Nanobody variants against a DUF952 protein

The site on the DUF952 domain-containing protein of Pseudoalteromonas phenolica poses a problem of mixed chemistry. Isoleucines, prolines and aromatic rings lie among charged side chains and exposed backbone groups, so a nanobody has to cover nonpolar surface without leaving buried polar atoms short of partners.

Target sequence: MKSAIYLILPRTQVADVLAQPFYITPSIESEGFIHACSELQIDYVVARFYEDKGPLALLKVDPDLITAEVKYEGATNNPELGLFPHIYGPLNTSAVVEVSELKYQ

Starting nanobody sequence: EVQLLESGGGEVQPGGSLRLSCAASGFTFSDRAMSWYRQAPGKQREWVSMITKDGTTWYAESVKGRFTISRDNAKNTLYLQMSSLRAEDTAVYYCAKFKPTDWDFGAFAEFYWGQGTLVTVKP

Structure prediction before any mutation:
Amino acid sequence: MKSAIYLILPRTQVADVLAQPFYITPSIESEGFIHACSELQIDYVVARFYEDKGPLALLKVDPDLITAEVKYEGATNNPELGLFPHIYGPLNTSAVVEVSELKYQ
Amino acid sequence: EVQLLESGGGEVQPGGSLRLSCAASGFTFSDRAMSWYRQAPGKQREWVSMITKDGTTWYAESVKGRFTISRDNAKNTLYLQMSSLRAEDTAVYYCAKFKPTDWDFGAFAEFYWGQGTLVTVKP
């Protein structure tokens, strides 16, 4: 498996999202793609965007199973984090291979 | 306020065609992506298709090649042309528009929904 791609969701949304064959987000409308992250980027994304957003879940996605185009774009000031995966279109939920609780302290 | 009104549902034989419409008001229609969802009896609502303001389209695999989403920005109307209809396409069809979200990274969607229009494909 190529390096896994991760989605971060409120725990309360996971069942509803996975019940659908495709996951879509407002960022498809505003930016053209779904925001995702690599494993090394998880802590950065949580700290920057999800502080105080309540209990979170982490969806592990196998990029070999994604039917939409994935591009690695954008960066932080920290070169070790690398470029962010962007999923250009609805994500087939069959590509989600693991769901876990995000233990952010 | 956002209003979405679906029409065009009805009964049809297998293999038949229908065109659904969704009249939209209360927002700048030409600036927004629009979606179709459906809900079969006893099932959860499921995504069918999406069209962006620029005309890019996506379809659920179960309808690809049989359904066509389109929009007429001059009439503020979203369409779903359905062909080669099957019994499993029987559902209430909903027009949907994204709600604004507080989520900075856009991790999930909420929608404004229409009231729905019933499509019945006879056995």

All structures and binding outcomes here are computational estimates, and none has been measured. Numbering runs sequentially along each chain and follows no antibody scheme. Changed residues always belong to the binder, and the residues they touch to the target. Each mutant is made from and compared with the parent sequence, the best design up to that point.

1. What does Arg32→Glu/Gly106→Asn do, given that Arg32 in CDR1 forms a salt bridge with target Glu29 and Gly106 in CDR3 grazes Thr25 and Ser27? Prediction: The mutant is expected to be a weaker binder. It cannot be placed reliably on the target, so its contacts are unknown. Repulsion between the two glutamates is plausible, though the added side chain at 106 may also matter.

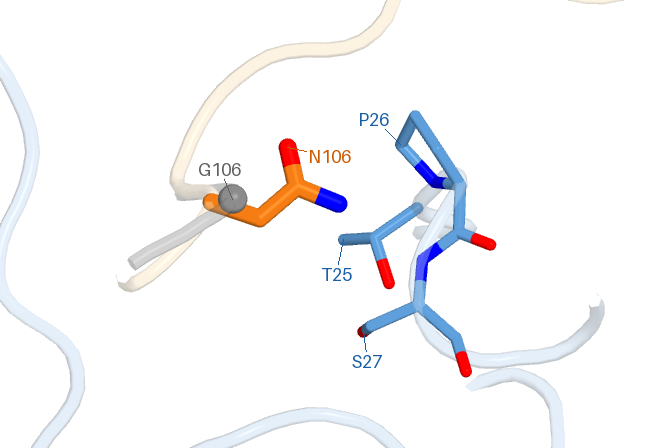
Gly106→Asn beside target Thr25, Pro26 and Ser27, with the old residue gray, the new one orange and the target blue. Each close-up shows one of several predicted models, with close polar atoms joined by dashes; some don't hold up in repeat predictions, and the text doesn't count them.

2. Trp103 in CDR3 rests against target Pro10, Tyr50, Lys53 and Leu56, so what follows from Trp103→Met? Prediction: The computed effect is negative. No dependable binding geometry emerges, but a thin, flexible methionine probably cannot cover the surface that the broad indole ring spans.

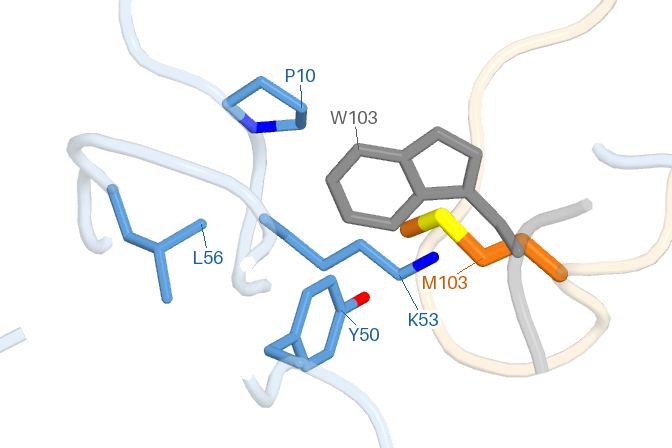
Trp103→Met with target Pro10, Tyr50, Lys53 and Leu56.

3. How does Asp104→Glu/Phe105→Trp fare in CDR3, where Asp104 touches target Phe49 and Phe105 sits among His35, Val45, Phe49 and Tyr50? Prediction: A stronger binder is expected, and it becomes the parent sequence. Trp105 keeps the old partners, reaches Ala36 and Phe84, and makes a backbone hydrogen bond to Tyr50, while Glu104 only skims the target. Fuller packing may outweigh some lost by binder Arg32 and Trp103, but neither change can be credited alone.

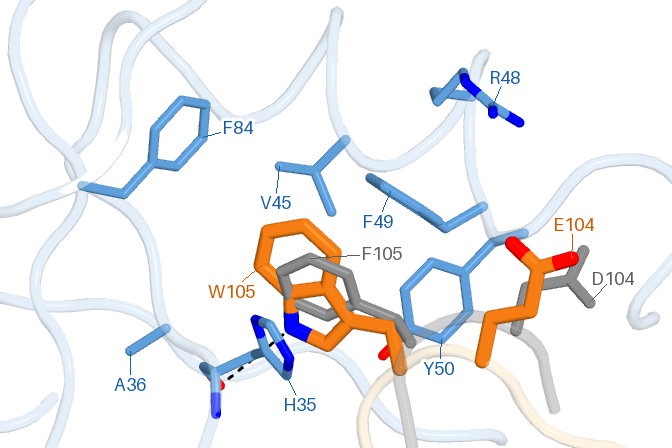
Asp104→Glu/Phe105→Trp among target His35, Ala36, Val45, Arg48, Phe49, Tyr50 and Phe84.

4. Further along CDR3, Phe108 meets target Gln13 and Ala109 lies against Ile24 and Pro26. What happens with Phe108→Trp/Ala109→Met? Prediction: The modelled effect is strongly negative. The complex is too uncertain to assign contacts, though enlarging two adjacent residues may keep the loop from seating.

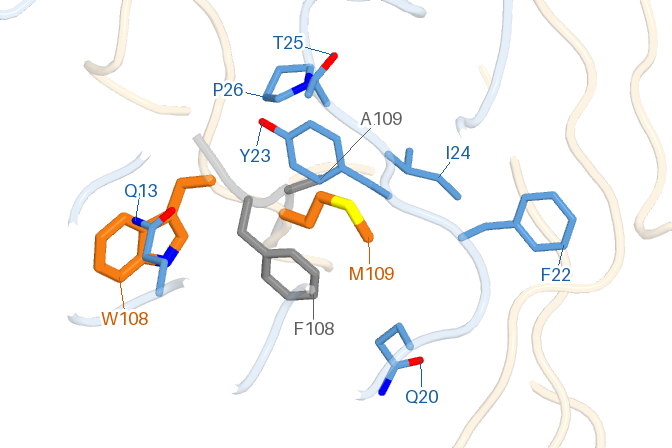
Phe108→Trp/Ala109→Met overlaid on the parent's pose, near target Gln13, Tyr23, Ile24 and Pro26.

5. What is the effect of Thr52→Leu, at a CDR2 position with no consistent target contact? Prediction: The computed effect is positive, and Leu52 is carried forward. It packs against target Ile28, and binder Ala60 picks up a contact with Phe22. The longer, nonpolar side chain probably helps by burying more of the isoleucine.

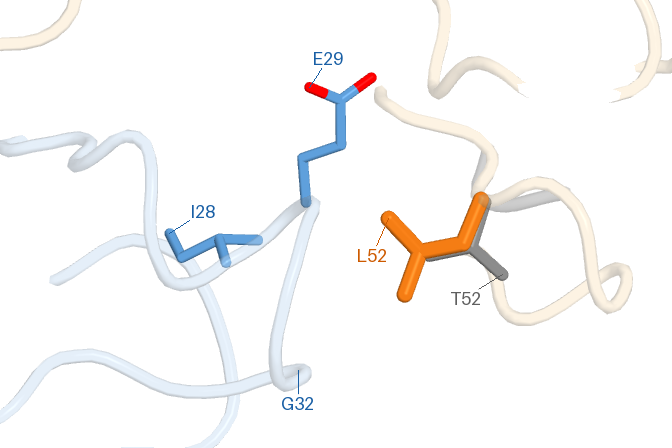
Thr52→Leu near target Ile28, Glu29 and Gly32.

6. Met50 in CDR2 covers target Ile24 and Ile28, while Ala109 shares a backbone-to-backbone hydrogen bond with Ile24 and fits against Ile24, Thr25 and Pro26. How does Met50→Thr/Ala109→Ser compare? Prediction: This mutant is expected to be a much weaker binder. Thr50 hardly reaches Ile24, and Ser109 bonds to that residue's backbone without the alanine's packing. Although binder Phe111 gains contact with Ile24, the two polar replacements seem poorly suited to this nonpolar patch.

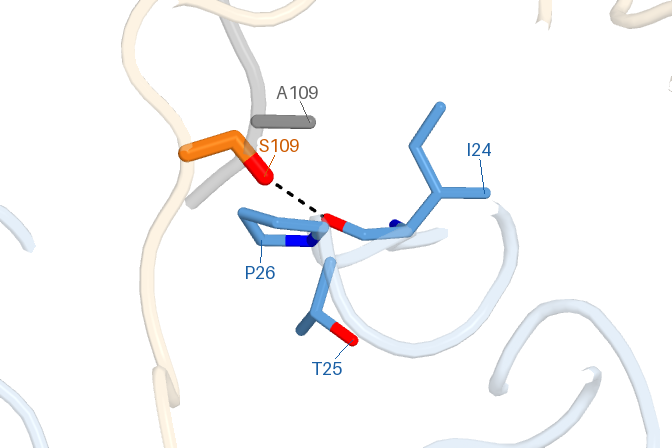
Ala109→Ser against target Ile24, Thr25 and Pro26.

7. What comes of Trp105→Phe/Ala109→Thr, with Trp105 in the pocket around target Phe49 and Ala109 alongside Ile24 to Pro26? Prediction: A weaker binder is expected. Phe105 retains the pocket contacts except Ala36. Thr109 hydrogen-bonds with Gln13 and the Ile24 backbone but packs only against Pro26. Looser packing at either position could be responsible.

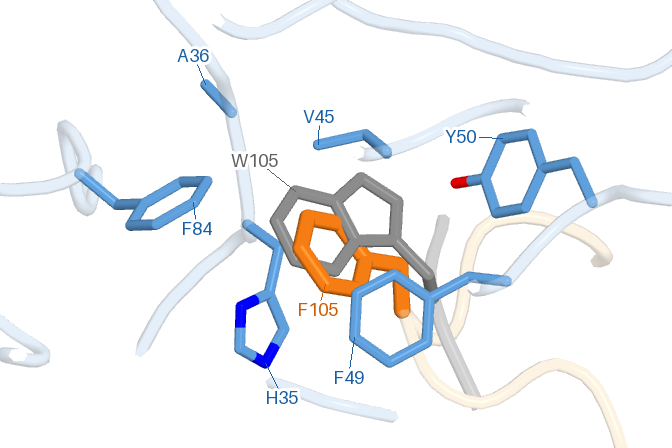
Trp105→Phe among target His35, Ala36, Val45, Phe49, Tyr50 and Phe84.

8. Ala33 in CDR1 touches target Glu29 and hydrogen-bonds to it through its own backbone. What does Ala33→Val do? Prediction: The expected effect is strongly negative. Val33 keeps both interactions, but binder Leu52 and Trp58 lose Ile28, and binder Glu46 loses Pro21. The branched side chain may nudge the surrounding binder surface out of place.

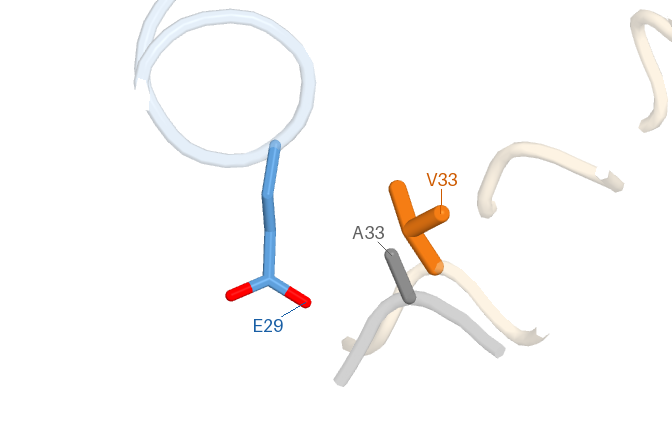
Ala33→Val next to target Glu29.

9. How does Phe108→Tyr/Ala109→Arg fare, when Phe108 now lies on target Val17 and Tyr23 with a backbone hydrogen bond to Gln13, and Ala109 pairs with Ile24? Prediction: The mutant is expected to bind much more weakly. Tyr108 moves to Pro10 and Gln13, while Arg109 forms a salt bridge with Asp16 but stops packing against Ile24 and Thr25. Binder Glu104 also pairs with Arg48. The new charge pairs apparently do not repay the altered packing.

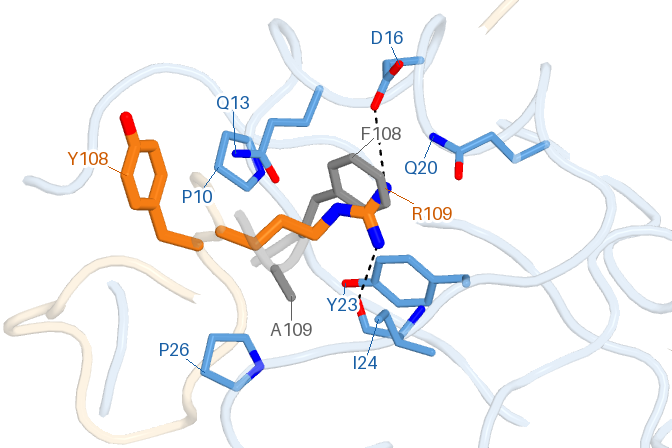
Phe108→Tyr/Ala109→Arg with target Pro10, Gln13, Asp16, Tyr23, Ile24 and Pro26.

10. What about Ala109→Asn alone, replacing the methyl group beside target Ile24, Thr25 and Pro26? Prediction: The computed effect is large and negative. Asn109 hydrogen-bonds to the Ile24 backbone but loses the packing on all three residues, even as binder Tyr37 and Phe111 reach Ile24. This single change suggests that the close fit of alanine matters in its own right.

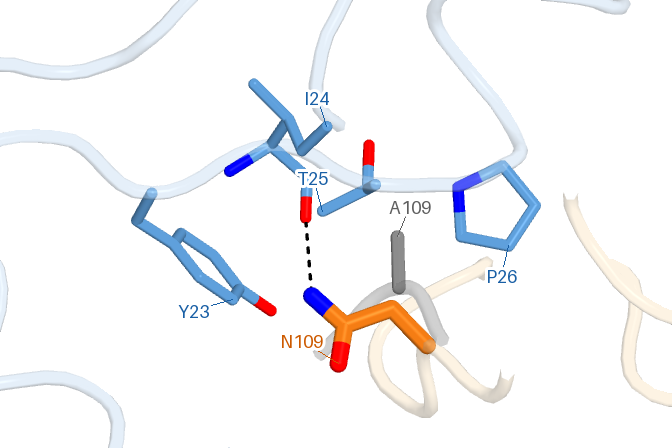
Ala109→Asn beside target Tyr23, Ile24, Thr25 and Pro26.

11. Trp58 in CDR2 spans target Ile28, Tyr88, Gly89 and Pro90 and hydrogen-bonds to the Tyr88 backbone, while the backbone of Ala107 in CDR3 bonds to Tyr23. What does Trp58→Tyr/Ala107→Phe bring? Prediction: Weaker binding is expected. Tyr58 gives up Ile28 and bonds to the Gly32 backbone instead of Tyr88. Phe107 adds Pro10, but binder Trp103 and Trp105 shed some packing. Either the smaller ring at 58 or a disturbed CDR3 could account for this.

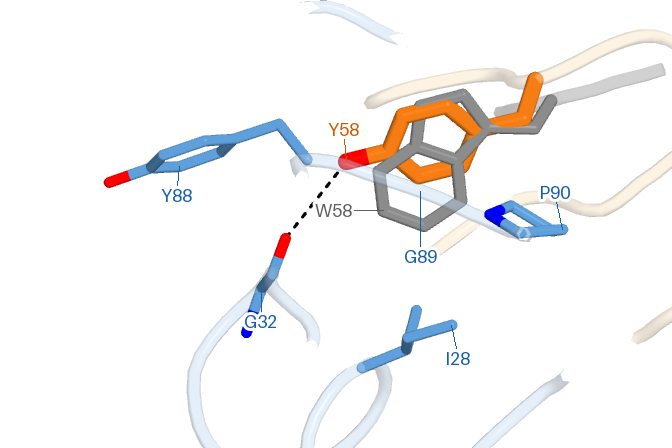
Trp58→Tyr with target Ile28, Gly32, Tyr88, Gly89 and Pro90.

12. Both Leu52 and Trp58 touch target Ile28, so how does Leu52→Phe/Trp58→Tyr turn out? Prediction: A much weaker binder is expected. With no trustworthy arrangement of the two proteins, one can only infer that this pair of rings fits around Ile28 less well than leucine and tryptophan do.

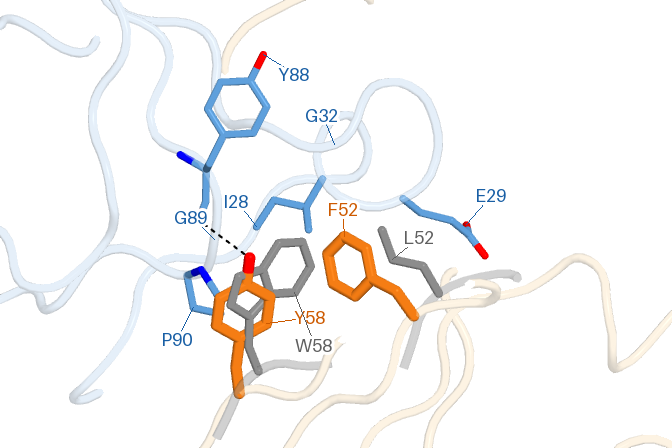
Leu52→Phe/Trp58→Tyr near target Ile28, Glu29, Gly32 and Tyr88 to Pro90.

13. What results from Trp58→Tyr/Trp105→Ser, which replaces one indole between target Ile28 and Pro90 and another in the Phe49 pocket? Prediction: The modelled effect is negative. Tyr58 again bonds to Gly32 and misses Ile28, and Ser105 loses the pocket contacts, merely brushing Gln13. Less buried nonpolar surface at both sites is the likely cost.

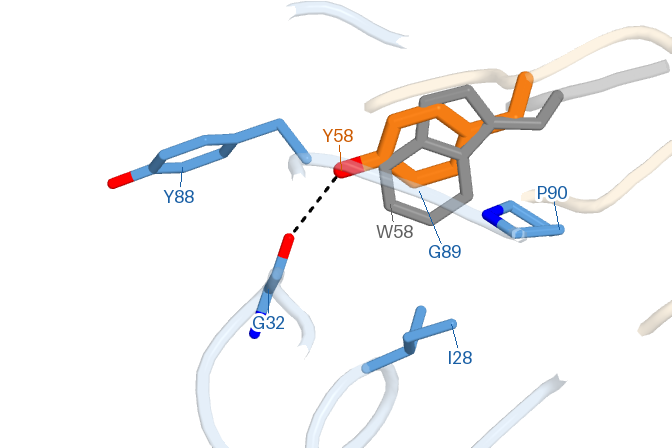
Trp58→Tyr amid target Ile28, Gly32 and Tyr88 to Pro90.

14. Ala33 sits against target Glu29, and Gly106 lightly contacts Tyr23, Thr25, Pro26 and Tyr50. What happens with Ala33→Tyr/Gly106→Trp? Prediction: Binding is expected to be far weaker. The mutant finds no convincing position on the target, perhaps because one or both sites lack room for a large ring. The loop may also depend on glycine's backbone freedom.

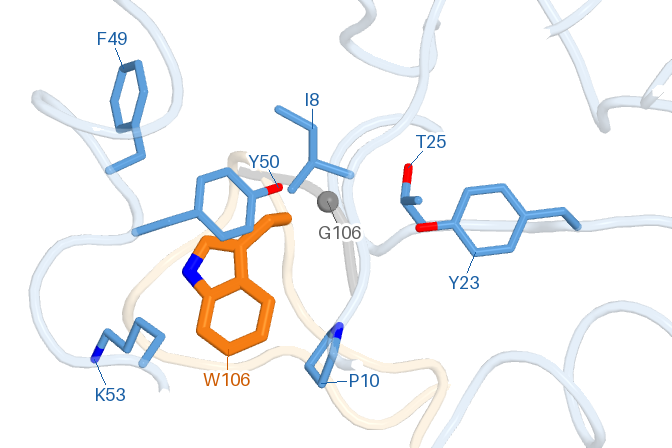
Gly106→Trp with target Ile8, Pro10, Tyr23, Thr25, Phe49, Tyr50 and Lys53.

15. How does Trp58→Leu/Ala109→Ile compare, given that Trp58 bridges target Ile28 and the Tyr88 loop and Ala109 pairs with Ile24? Prediction: The computed effect is strongly negative. The nanobody shifts on the target, placing Leu58 on Phe22, Ile24 and Pro90, while binder Trp47 slides from Ile24 and Pro90 to Gln20 and Pro21. Ile109 touches Tyr23 and Thr25 but lacks the Ile24 hydrogen bond. Together the changes seem to remove anchors that set the binder's orientation.

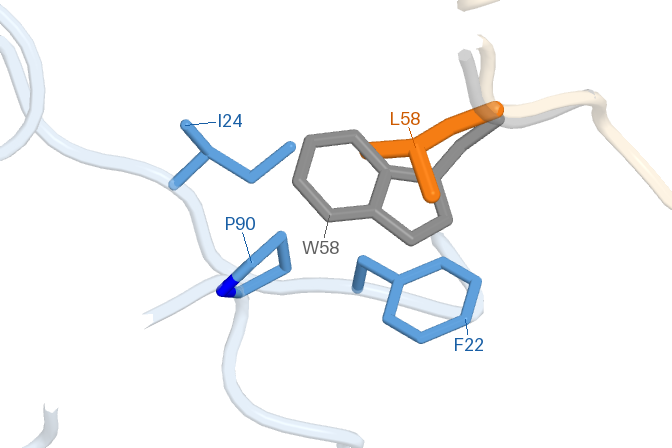
Trp58→Leu near target Phe22, Ile24 and Pro90, with the earlier binder superimposed on the mutant's pose.

16. What does Ala107→Asn/Ala109→Phe do to two alanines whose backbones bond to target Tyr23 and Ile24, respectively? Prediction: The result is expected to be a much weaker binder. Asn107 adds hydrogen bonds to Tyr50 and the His35 backbone. Phe109 lies along Tyr23 to Pro26 but loses the backbone pairing, and binder Glu46 and Ala60 lose Pro21 and Phe22. The ring may hold the two backbones apart, although the asparagine's share is unknown.

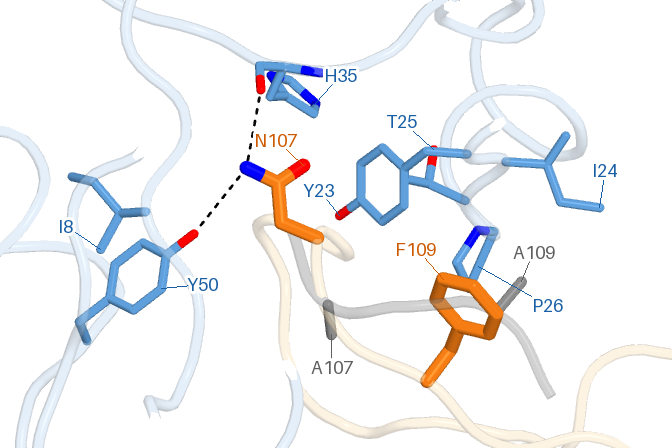
Ala107→Asn/Ala109→Phe with target Ile8, Tyr23 to Pro26, His35 and Tyr50.

17. With Trp105 in the target's Phe49 pocket and Phe108 on Val17 and Tyr23, what follows from Trp105→Ile/Phe108→Leu? Prediction: The mutant is expected to be a stronger binder and becomes the parent sequence. Ile105 contacts His35, Phe49 and Tyr50, with a backbone hydrogen bond to Tyr50, but no longer reaches Ala36, Val45 or Phe84. Leu108 keeps the phenylalanine's partners, including the bond to Gln13. The contacts do not clearly explain the gain, though smaller nonpolar side chains may let the loop settle more easily.

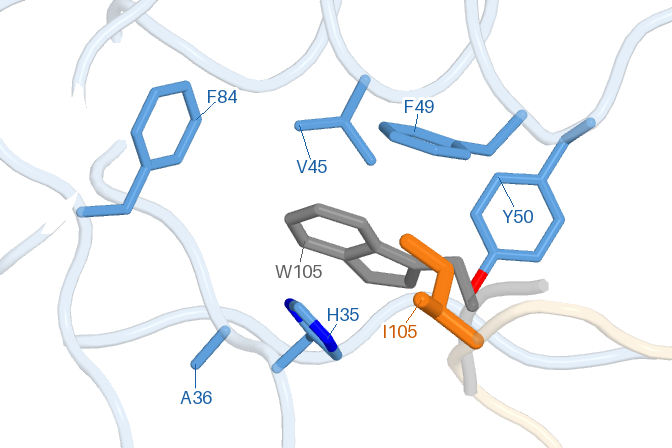
Trp105→Ile among target His35, Ala36, Val45, Phe49, Tyr50 and Phe84.

18. Phe98 in CDR3 lies across target Ile24, Pro26 and Glu29, and Leu108 meets Val17 and Tyr23. How does Phe98→Trp/Leu108→Phe fare? Prediction: The expected effect is strongly negative, and the bound arrangement is unresolved. Since earlier parents accommodate Phe108, crowding by Trp98 is a reasonable suspicion, but that change is not tested alone.

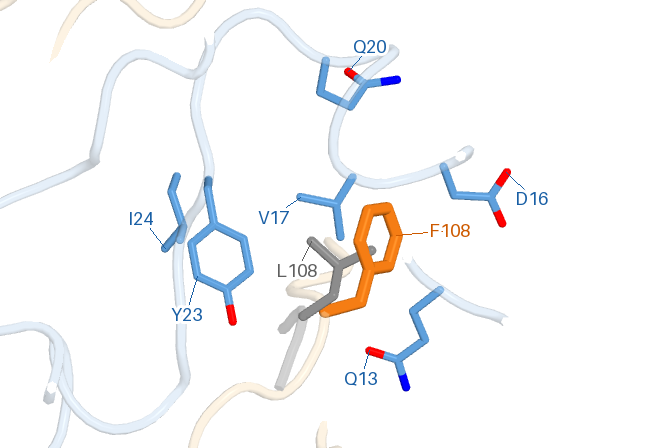
Leu108→Phe near target Gln13, Asp16, Val17, Gln20, Tyr23 and Ile24.

19. What is the effect of Leu108→Trp, where leucine rests on target Val17 and Tyr23 and its backbone bonds to Gln13? Prediction: A weaker binder is expected. Trp108 lies against Asp16 and Val17, losing both Tyr23 and the Gln13 bond. The indole is probably too bulky to sit where leucine does.

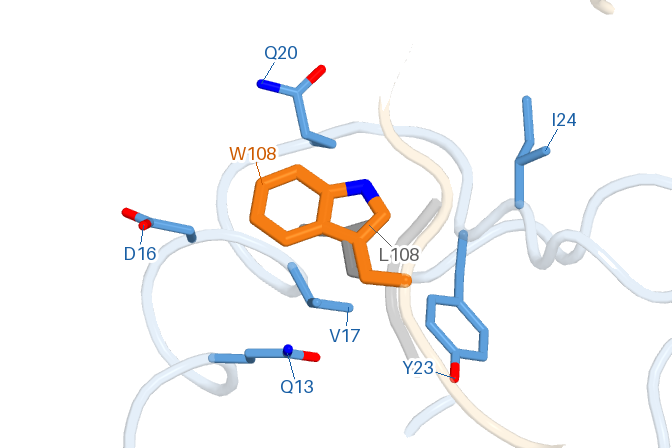
Leu108→Trp beside target Gln13, Asp16, Val17, Gln20, Tyr23 and Ile24.

The best design overall is mutant 17, which differs from the start by Thr52→Leu/Asp104→Glu/Phe105→Ile/Phe108→Leu. It is expected to be a much stronger binder than the starting nanobody, and its interface is modelled with confidence.

Final sequence: EVQLLESGGGEVQPGGSLRLSCAASGFTFSDRAMSWYRQAPGKQREWVSMILKDGTTWYAESVKGRFTISRDNAKNTLYLQMSSLRAEDTAVYYCAKFKPTDWEIGALAEFYWGQGTLVTVKP

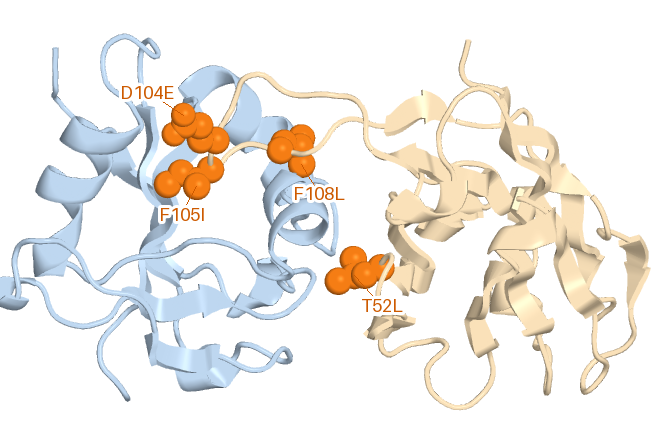
The whole final complex, with the target pale blue, the binder pale orange and the side chains that differ from the start as orange spheres.

What does this target want from a binder? The predictions favor closely fitted nonpolar side chains around target Phe22 to Glu29, supported by backbone hydrogen bonds. Binder Trp47, Met50 and Phe98 cover Ile24, Leu52 adds packing on Ile28, and Trp58 links Ile28 to the Tyr88 loop. Every mutant replacing Trp58 is predicted to be weaker, though each carries a second change.

In CDR3, the predictions favor a broad tryptophan at binder position 103, against target Pro10, Tyr50 and Lys53. They also favor nonpolar residues at 105, facing His35, Phe49 and Tyr50, and at 108, facing Val17 and Tyr23. Isoleucine and leucine are the best pair tried there, while Glu104 has no demonstrated benefit of its own.

Alanine is favored at binder positions 33 and 109, where the backbone bonds to target Glu29 and Ile24. The predictions argue against enlarging either alanine or putting tryptophan at 108. Less directly, from paired changes, they also argue against added bulk at 98, 106 or 107 and an acidic residue at 32. Extra hydrogen bonds and salt bridges bring no predicted gain in the mutants that also disturb the close fit at 109.